Fitting a nanobody to a helical face of methenyltetrahydrofolate cyclohydrolase

An exposed helix with leucine and small alanines set among glutamates, glutamines and an arginine poses an awkward chemical problem: a binder has to cover the nonpolar surface without leaving the nearby polar groups stripped of water and unpaired. That was the task for a nanobody (VHH) against methenyltetrahydrofolate cyclohydrolase from Alistipes sp. All structures and effects on binding were computed by a model, and none was measured.

Target sequence: MPKSTDAEKVLRTEAIQAATQYATEVPLRTMRVAYSAFDLLEAMAKDGNPNSLSDAGVGALAIRSAVYGAYMNVLINSADLKDLILAGNLTAEAQAIFEKTKEREISITDSIFKILKSRR

Starting nanobody: QVQLVESGGGSVQAGGSLRLSCAASGNTFRDYVFGWFRQGPGKEREGVASINARYGTTYYTDSVKGRFTISQDNAKNTIYLQMNSLKPEDTAMYFCAGINIRGIDDSGGKEPDYWGRGTQVTVSS

A model of the two together, with the target as the first chain:
């Protein structure tokens, strides 16, 4: 007769849920870290010579790409979480970062193009 | 890899309390879900409680809910099981077990990856 298999399956199921939460939080941390770099890029756009302006613009686009890719991974992994409150909290934070990233990237690149178009 | 060593077992009278410890040696303590299992005389091994070391989430089997508390000390890499209001039916060999959450999927084995050697708890009437 089987022994202890049901209790061990419960522990393994809990371990899989823990792994899923970790797999959701890793890309969320990527979003936070990538997003934090906008402060540096904004400073480069304000104080930089022409080379710094193009670097700031490329950097802003790279941040947006990294945040968007990580956001997709948050959505993919959070869908497997059984704790719906946890999943909602993780996706709400990710969505907020996603929306702010879009706004800040456009703000930076618009300001850079304004500067570049004003040169003769 | 983790090595698990239980301690704190002993004999108590019904209604008494004991605290079990599970010292986890090795790095990456927070990468594990730890569980306490027990096996009474002539009985199947059963799960008692579990804790997710990274996030602190706990689970308890119904027979111990309200009486037992699982907790952790991250600085000491140690898992505790506080057992209150002990009953003779809690008499068992108690085992600490662990599953590493990194890389786990449903295709894994049925058993936890790591086990301690156990500590005896005896509750007399």
């Amino acid at each position: 007769m089987p022994k202890s298999t049901d209790a061990e399956k419960v522990l393994r199921t809990e371990a899989i849920q823990a792994a899923t939460q970790y797999a959701t939080e890793v890309p969320l941390r990527t979003m936070r870290v990538a997003y934090s770099a906008f402060d540096l890029l904004e400073a480069m756009a304000k104080d930089g010579n022409p080379n710094s302006l193009s670097d700031a613009g490329v950097g802003a686009l790279a941040i947006r790409s990294a945040v968007y890719g990580a956001y997709m991974n948050v959505l993919i992994n959070s869908a497997d979480l059984k704790d719906l409150i946890l999943a909602g909290n993780l996706t709400a934070e990710a969505q907020a970062i996603f929306e702010k990233t879009k706004e800040r990237e456009i703000s930076i690149t618009d300001s850079i193009f304004k500067i570049l178009k004003s040169r003769r | 890899q983790v090595q698990l060593v239980e301690s704190g077992g002993g004999s108590v009278q019904a209604g008494g309390s004991l605290r079990l410890s599970c010292a986890a040696s090795g790095n990456t303590f927070r990468d594990y879900v730890f569980g306490w299992f027990r096996q009474g005389p002539g009985k199947e091994r059963e799960g008692v409680a579990s804790i997710n070391a990274r996030y602190g989430t706990t689970y308890y089997t119904d027979s111990v809910k309200g009486r037992f508390t699982i907790s952790q000390d991250n600085a000491k890499n140690t898992i505790y099981l506080q057992m209150n209001s002990l009953k003779p039916e809690d008499t068992a060999m108690y085992f600490c077990a662990g599953i590493n959450i990194r890389g786990i999927d449903d295709s894994g084995g049925k058993e936890p990856d790591y086990w301690g050697r156990g500590t005896q708890v005896t509750v007399s009437s």

Numbering runs sequentially along each chain and follows no antibody scheme. Each candidate was made from, and compared with, the best design at that point, called the parent.

Candidate 1 carried p.Arg102Asp in CDR3, where the arginine lay against target Tyr22. The modelled interface deteriorated, and the change was dropped. No reliable pose emerged, so the new contacts were unknown. Arginine can spread its long chain and flat guanidinium group over an aromatic ring, which a short, negative aspartate probably could not imitate.

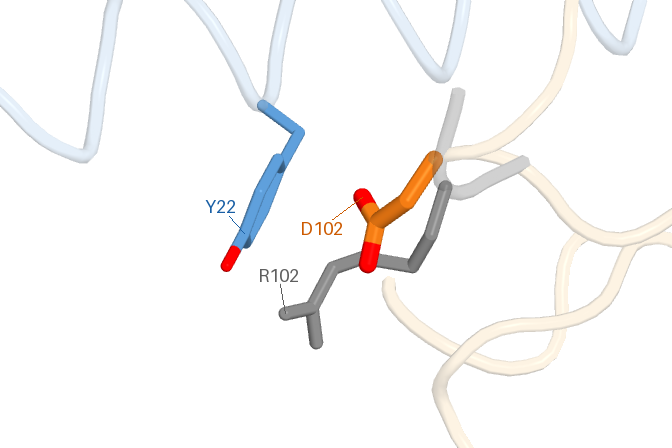
The p.Arg102Asp change beside target Tyr22, with the old side chain in gray, the new one in orange and the target residue in blue. The close-ups each come from a single predicted structure, whose polar contacts are dashed; a bond that most other predictions lack is treated as absent in the text.

Candidate 2 introduced p.Gly108Trp at a CDR3 glycine that only grazed target Arg12. The modelled interface held about level, and the parent stayed. Tryptophan can stack with arginine, but the complex was too uncertain to show whether it did so here.

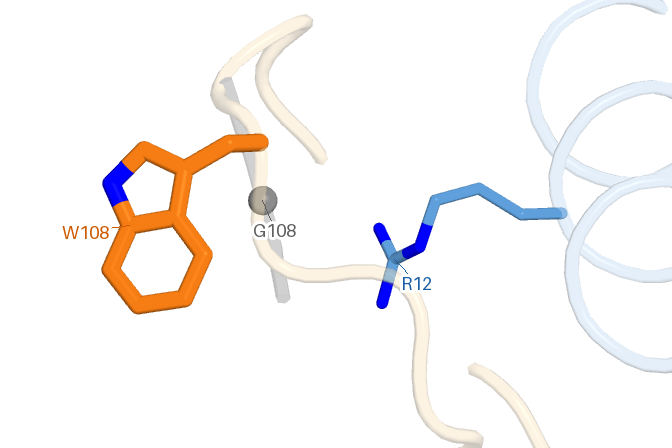
The p.Gly108Trp variant laid onto the parent's pose, with target Arg12.

In candidate 3, p.Asp105Asn neutralized a CDR3 aspartate in marginal contact with target Arg12 and Ile16. This left the modelled interface essentially unchanged, and it was not kept. Asn105 made a backbone hydrogen bond with target Arg12, and binder Arg45 gained one with target Ser4. Meanwhile, binder Tyr59 and Glu111 lost their packing against target Glu14 and Glu8, respectively, so gains and losses may have cancelled.

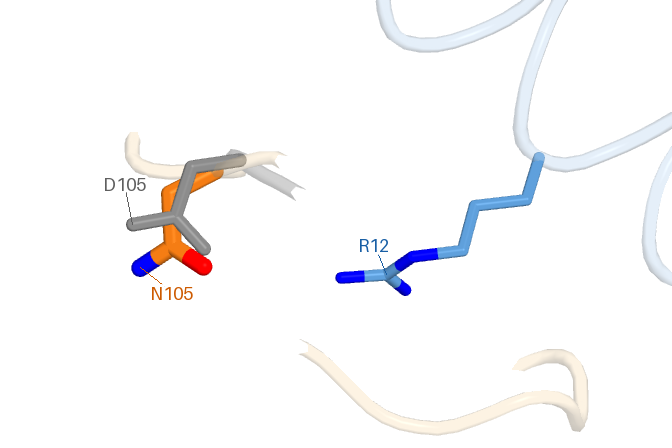
A close view of p.Asp105Asn and target Arg12.

Candidate 4 made the CDR2 change p.Tyr55Arg. The tyrosine rested against target Gln21, Tyr22 and Glu25 and hydrogen-bonded to that glutamate. The result was a deterioration in the modelled interface, so tyrosine remained. The model could not place the variant with confidence. Presumably any attraction to Glu25 failed to repay the lost packing and hydrogen bond; a nearby opposite charge does not guarantee a useful salt bridge.

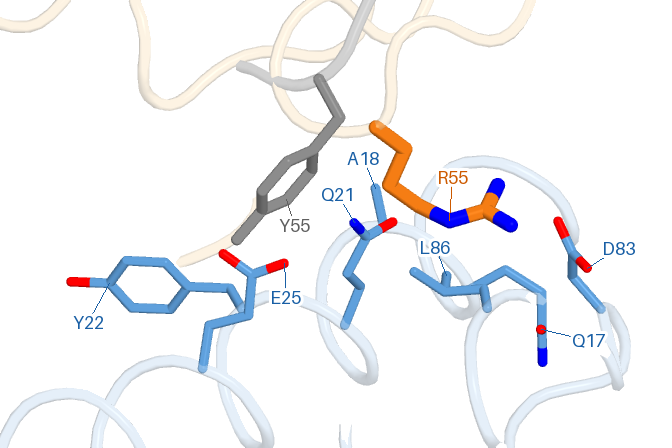
The p.Tyr55Arg variant overlaid on the parent's pose, with target Gln17, Ala18, Gln21, Tyr22 and Glu25 among the residues drawn.

Candidate 5 tested p.Gly35Glu in CDR1, where the glycine just reached target Leu11. The modelled interface deteriorated, and the parent was retained. There was no dependable structure to inspect, but a carboxylate beside leucine would probably be both crowded and poorly solvated.

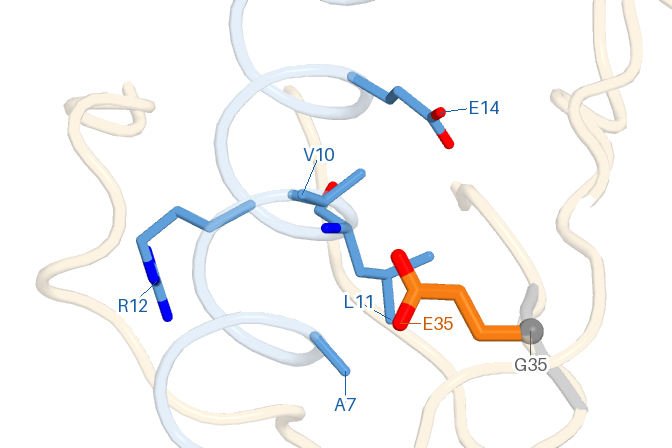
The p.Gly35Glu variant in the parent's pose, with target Ala7, Val10, Leu11, Arg12 and Glu14.

Next door, candidate 6 brought p.Phe34Leu to a CDR1 residue that had little contact with target Leu11. It was set aside because the modelled interface deteriorated. Its pose was uncertain, and the parent's contacts did not explain the loss. The phenylalanine may have supported the nanobody's own fold.

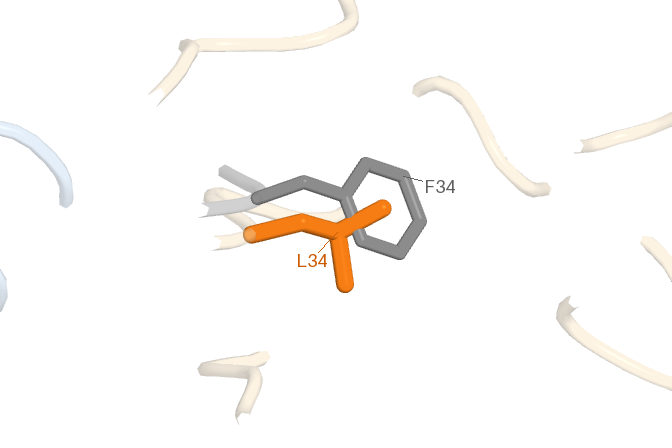
The p.Phe34Leu change, with no target residue near enough to be drawn.

Candidate 7 carried p.Asn52Arg in CDR2, replacing an asparagine that lightly brushed target Ala18. The modelled interface improved, and this became the parent. Arg52 formed a salt bridge with target Glu14 and lay along Gln17 and Ala18, although binder Tyr59 lost its packing against Glu14. The likely advantage was reach combined with charge, since one side chain could now cover part of the helix and pair with an acid a turn away.

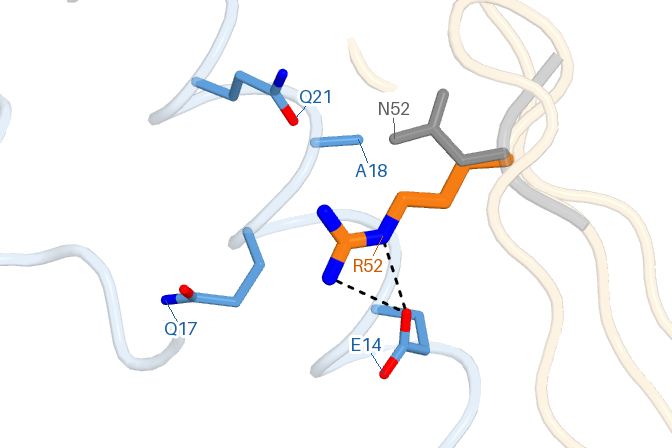
The p.Asn52Arg change with target Glu14, Gln17, Ala18 and Gln21.

Candidate 8 added p.Tyr55Met. In this parent, the tyrosine touched target Gln21 and Glu25 and hydrogen-bonded to both Glu25 and the backbone of Tyr22. The modelled interface deteriorated sharply, and the change was rejected. No trustworthy pose resulted, but methionine has no hydroxyl, and this parent may have depended on those hydrogen bonds to hold CDR2 in place.

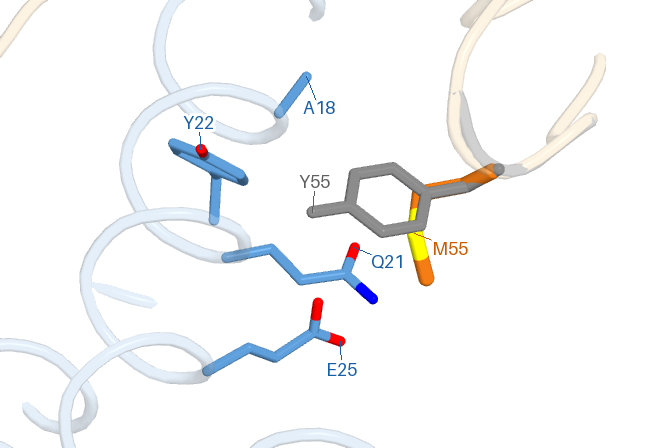
The p.Tyr55Met variant superimposed on the parent's pose, with target Ala18, Gln21, Tyr22 and Glu25.

In candidate 9, p.Ile101Glu replaced the CDR3 isoleucine that covered target Ala15, Ala18 and Ala19. A large deterioration of the modelled interface followed, and isoleucine stayed. The variant had no well-defined placement. Alanine methyl groups offer a carboxylate nothing in exchange for its lost water, which probably made this patch a costly place for a charge.

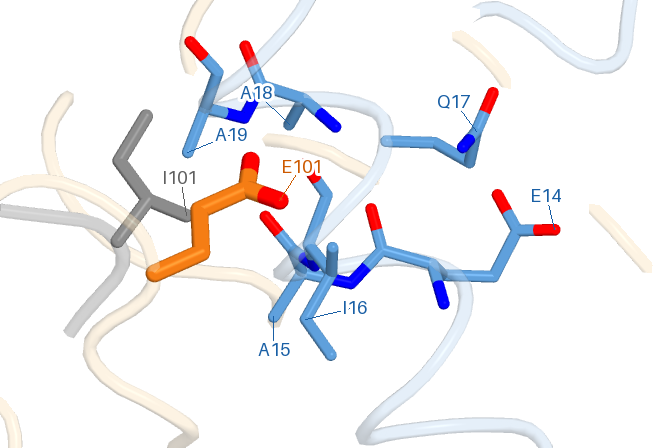
The p.Ile101Glu variant laid onto the parent's pose, beside target Glu14 through Ala19.

Candidate 10 tried p.Ile101Val, shortening the side chain over those same alanines by one carbon. The modelled interface deteriorated markedly here too, leaving the parent in place. With the pose again unresolved, the explanation was an inference: nonpolar character alone seemed insufficient. Alanines project so little from a helix that the binder may have needed isoleucine's full length to reach them.

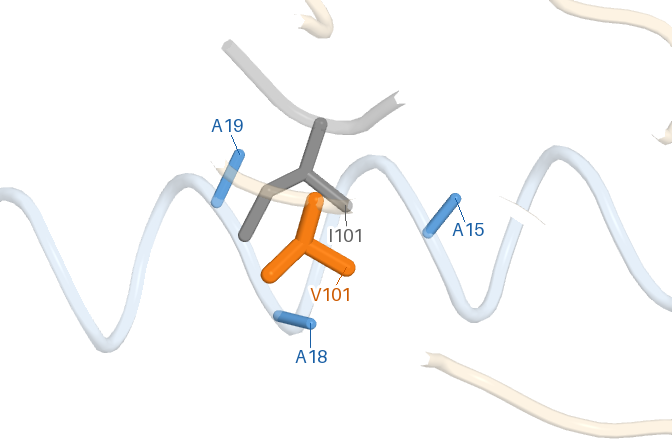
The p.Ile101Val change facing target Ala15, Ala18 and Ala19.

Candidate 11 introduced p.Asp113Ala at a CDR3 aspartate that had no consistent contact with the target. The modelled interface improved greatly, and the change was carried forward alongside Arg52. Ala113 packed against target Glu8. Elsewhere, binder Phe37 gained contact with target Val10, binder Arg45 with target Ala7, and binder Tyr55 with target Tyr22. Binder Val33 left target Leu11, while target Glu8 lost its packing with binder Phe37 and its salt bridge with binder Arg45.

Removing a negative charge near target Glu8 plausibly relieved repulsion and let the nanobody settle differently, though a change in loop shape could also have contributed. Either way, a residue with no steady contact had mattered, and the prediction improved despite a lost salt bridge.

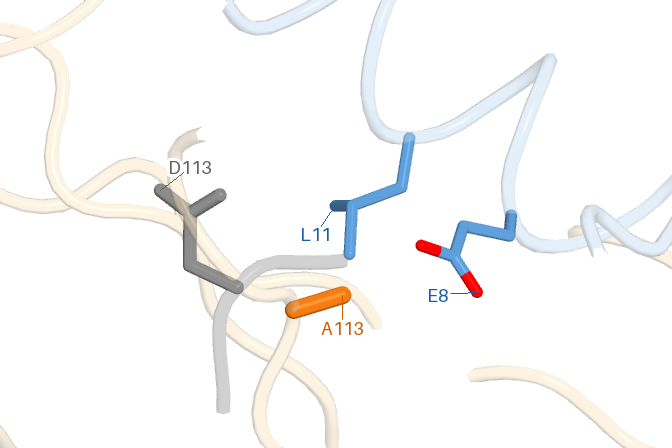
A close view of p.Asp113Ala with target Glu8 and Leu11.

Candidate 12 applied p.Ile101Arg to the new parent, whose isoleucine still sat over target Ala15, Ala18 and Ala19. The modelled interface deteriorated severely, and the candidate was discarded. It gave no convincing pose. Arginine had ample length but brought a charge to a nonpolar patch. Together with glutamate and valine, it suggested that this position required both hydrophobicity and a close fit.

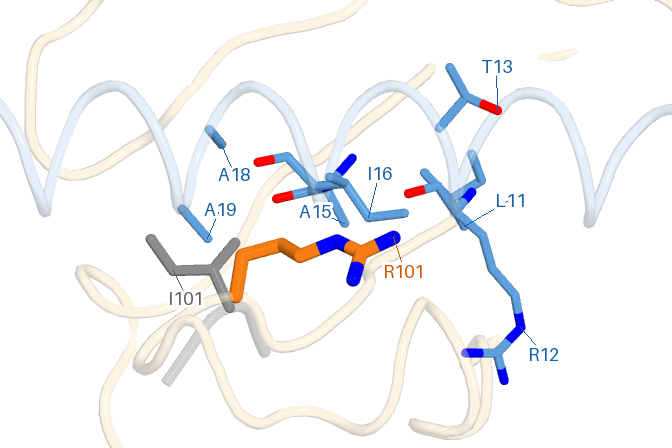
The p.Ile101Arg variant overlaid on the parent's pose, with target residues including Arg12, Ala15, Ala18 and Ala19.

Candidate 13 made the change p.Arg52Tyr. By then the arginine had a hydrogen bond to target Gln21, besides its salt bridge with Glu14 and packing along Gln17 and Ala18. With tyrosine the modelled interface deteriorated, so arginine was kept. Tyr52 touched only target Ala18. Binder Ile101 lost contact with that alanine, and binder Tyr59 lost its packing and hydrogen bond with target Asp83. The rigid, neutral ring apparently could not replace arginine's polar interactions and may have disturbed its neighbours.

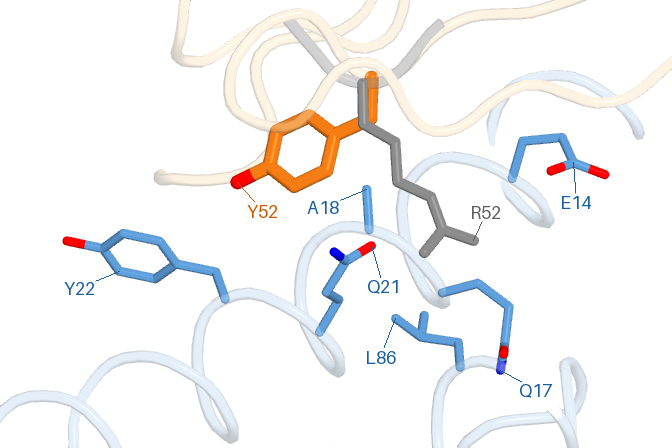
The p.Arg52Tyr change among target Glu14, Gln17, Ala18, Gln21, Tyr22 and Leu86.

Candidate 14 repeated p.Tyr55Met, now in the parent containing Ala113, where the tyrosine packed against target Gln21, Tyr22 and Glu25. This time the modelled interface improved, and the candidate became the parent. Met55 kept contact with Gln21 and Tyr22 and exchanged Glu25 for Ala18.

The tyrosine in this parent lacked the hydrogen bonds it had made before candidate 8. Replacing it probably cost less as a result, and flexible methionine could turn toward the nonpolar Ala18. The same change thus had opposite outcomes in parents that differed only at a position in another loop.

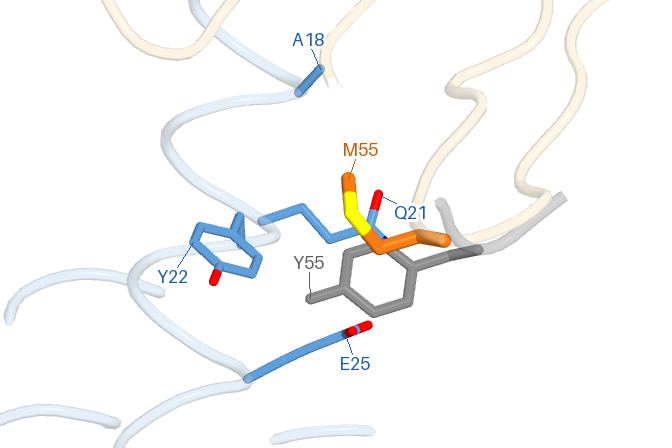
The p.Tyr55Met change with target Ala18, Gln21, Tyr22 and Glu25.

Candidate 15 carried p.Ala53Val at a CDR2 alanine with no persistent target contact. The modelled interface stayed much the same, and the parent was retained. Valine made no steady contact either. Binder Ser50 gained a hydrogen bond to target Glu14, evidently without a net benefit.

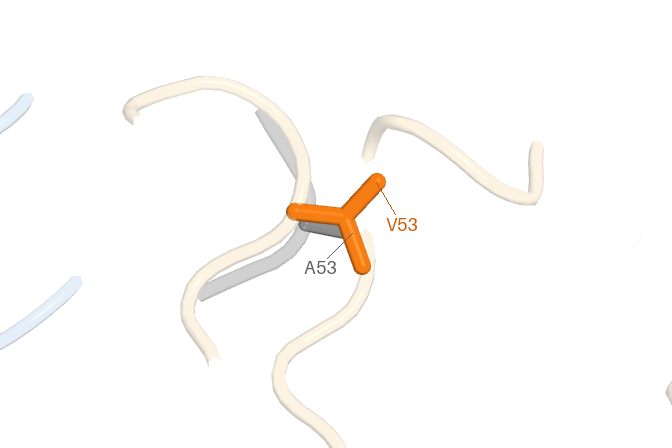
The p.Ala53Val change, with no target residue close enough to show.

The best design overall was candidate 14, which combined p.Asn52Arg, p.Asp113Ala and p.Tyr55Met. Its modelled interface was greatly improved over the start and was predicted with confidence.

Final nanobody: QVQLVESGGGSVQAGGSLRLSCAASGNTFRDYVFGWFRQGPGKEREGVASIRARMGTTYYTDSVKGRFTISQDNAKNTIYLQMNSLKPEDTAMYFCAGINIRGIDDSGGKEPAYWGRGTQVTVSS

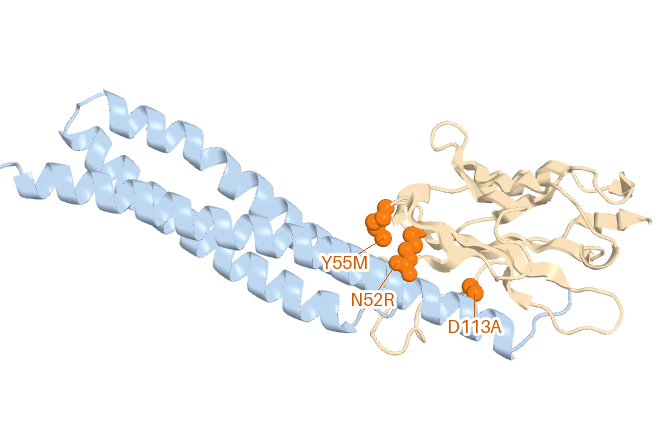
The whole final complex, with the target in pale blue, the binder in pale orange and the side chains that differ from the start as orange spheres.

For this target, the predictions favored closely fitted nonpolar cover along the helix, with polar partners at its edges. Binder Ile101 sat over target Ala15, Ala18 and Ala19 and tolerated none of the replacements tried. Binder Val33, Phe37, Ile99, Ile104 and Trp115 extended that cover, although their importance was not tested. At the edges, the predictions favored a long, positive Arg52 for target Glu14 and Gln21, arginine over aspartate at binder position 102 beside target Tyr22, and a small, neutral Ala113 beside target Glu8. Binder position 55 did best with an uncharged packing residue, and methionine surpassed tyrosine only once Ala113 was present.

The predictions argued against charging or shortening binder Ile101, placing acids at binder positions 35, 102 or 113, putting arginine at 55 or tyrosine at 52, and trading Phe34 for leucine.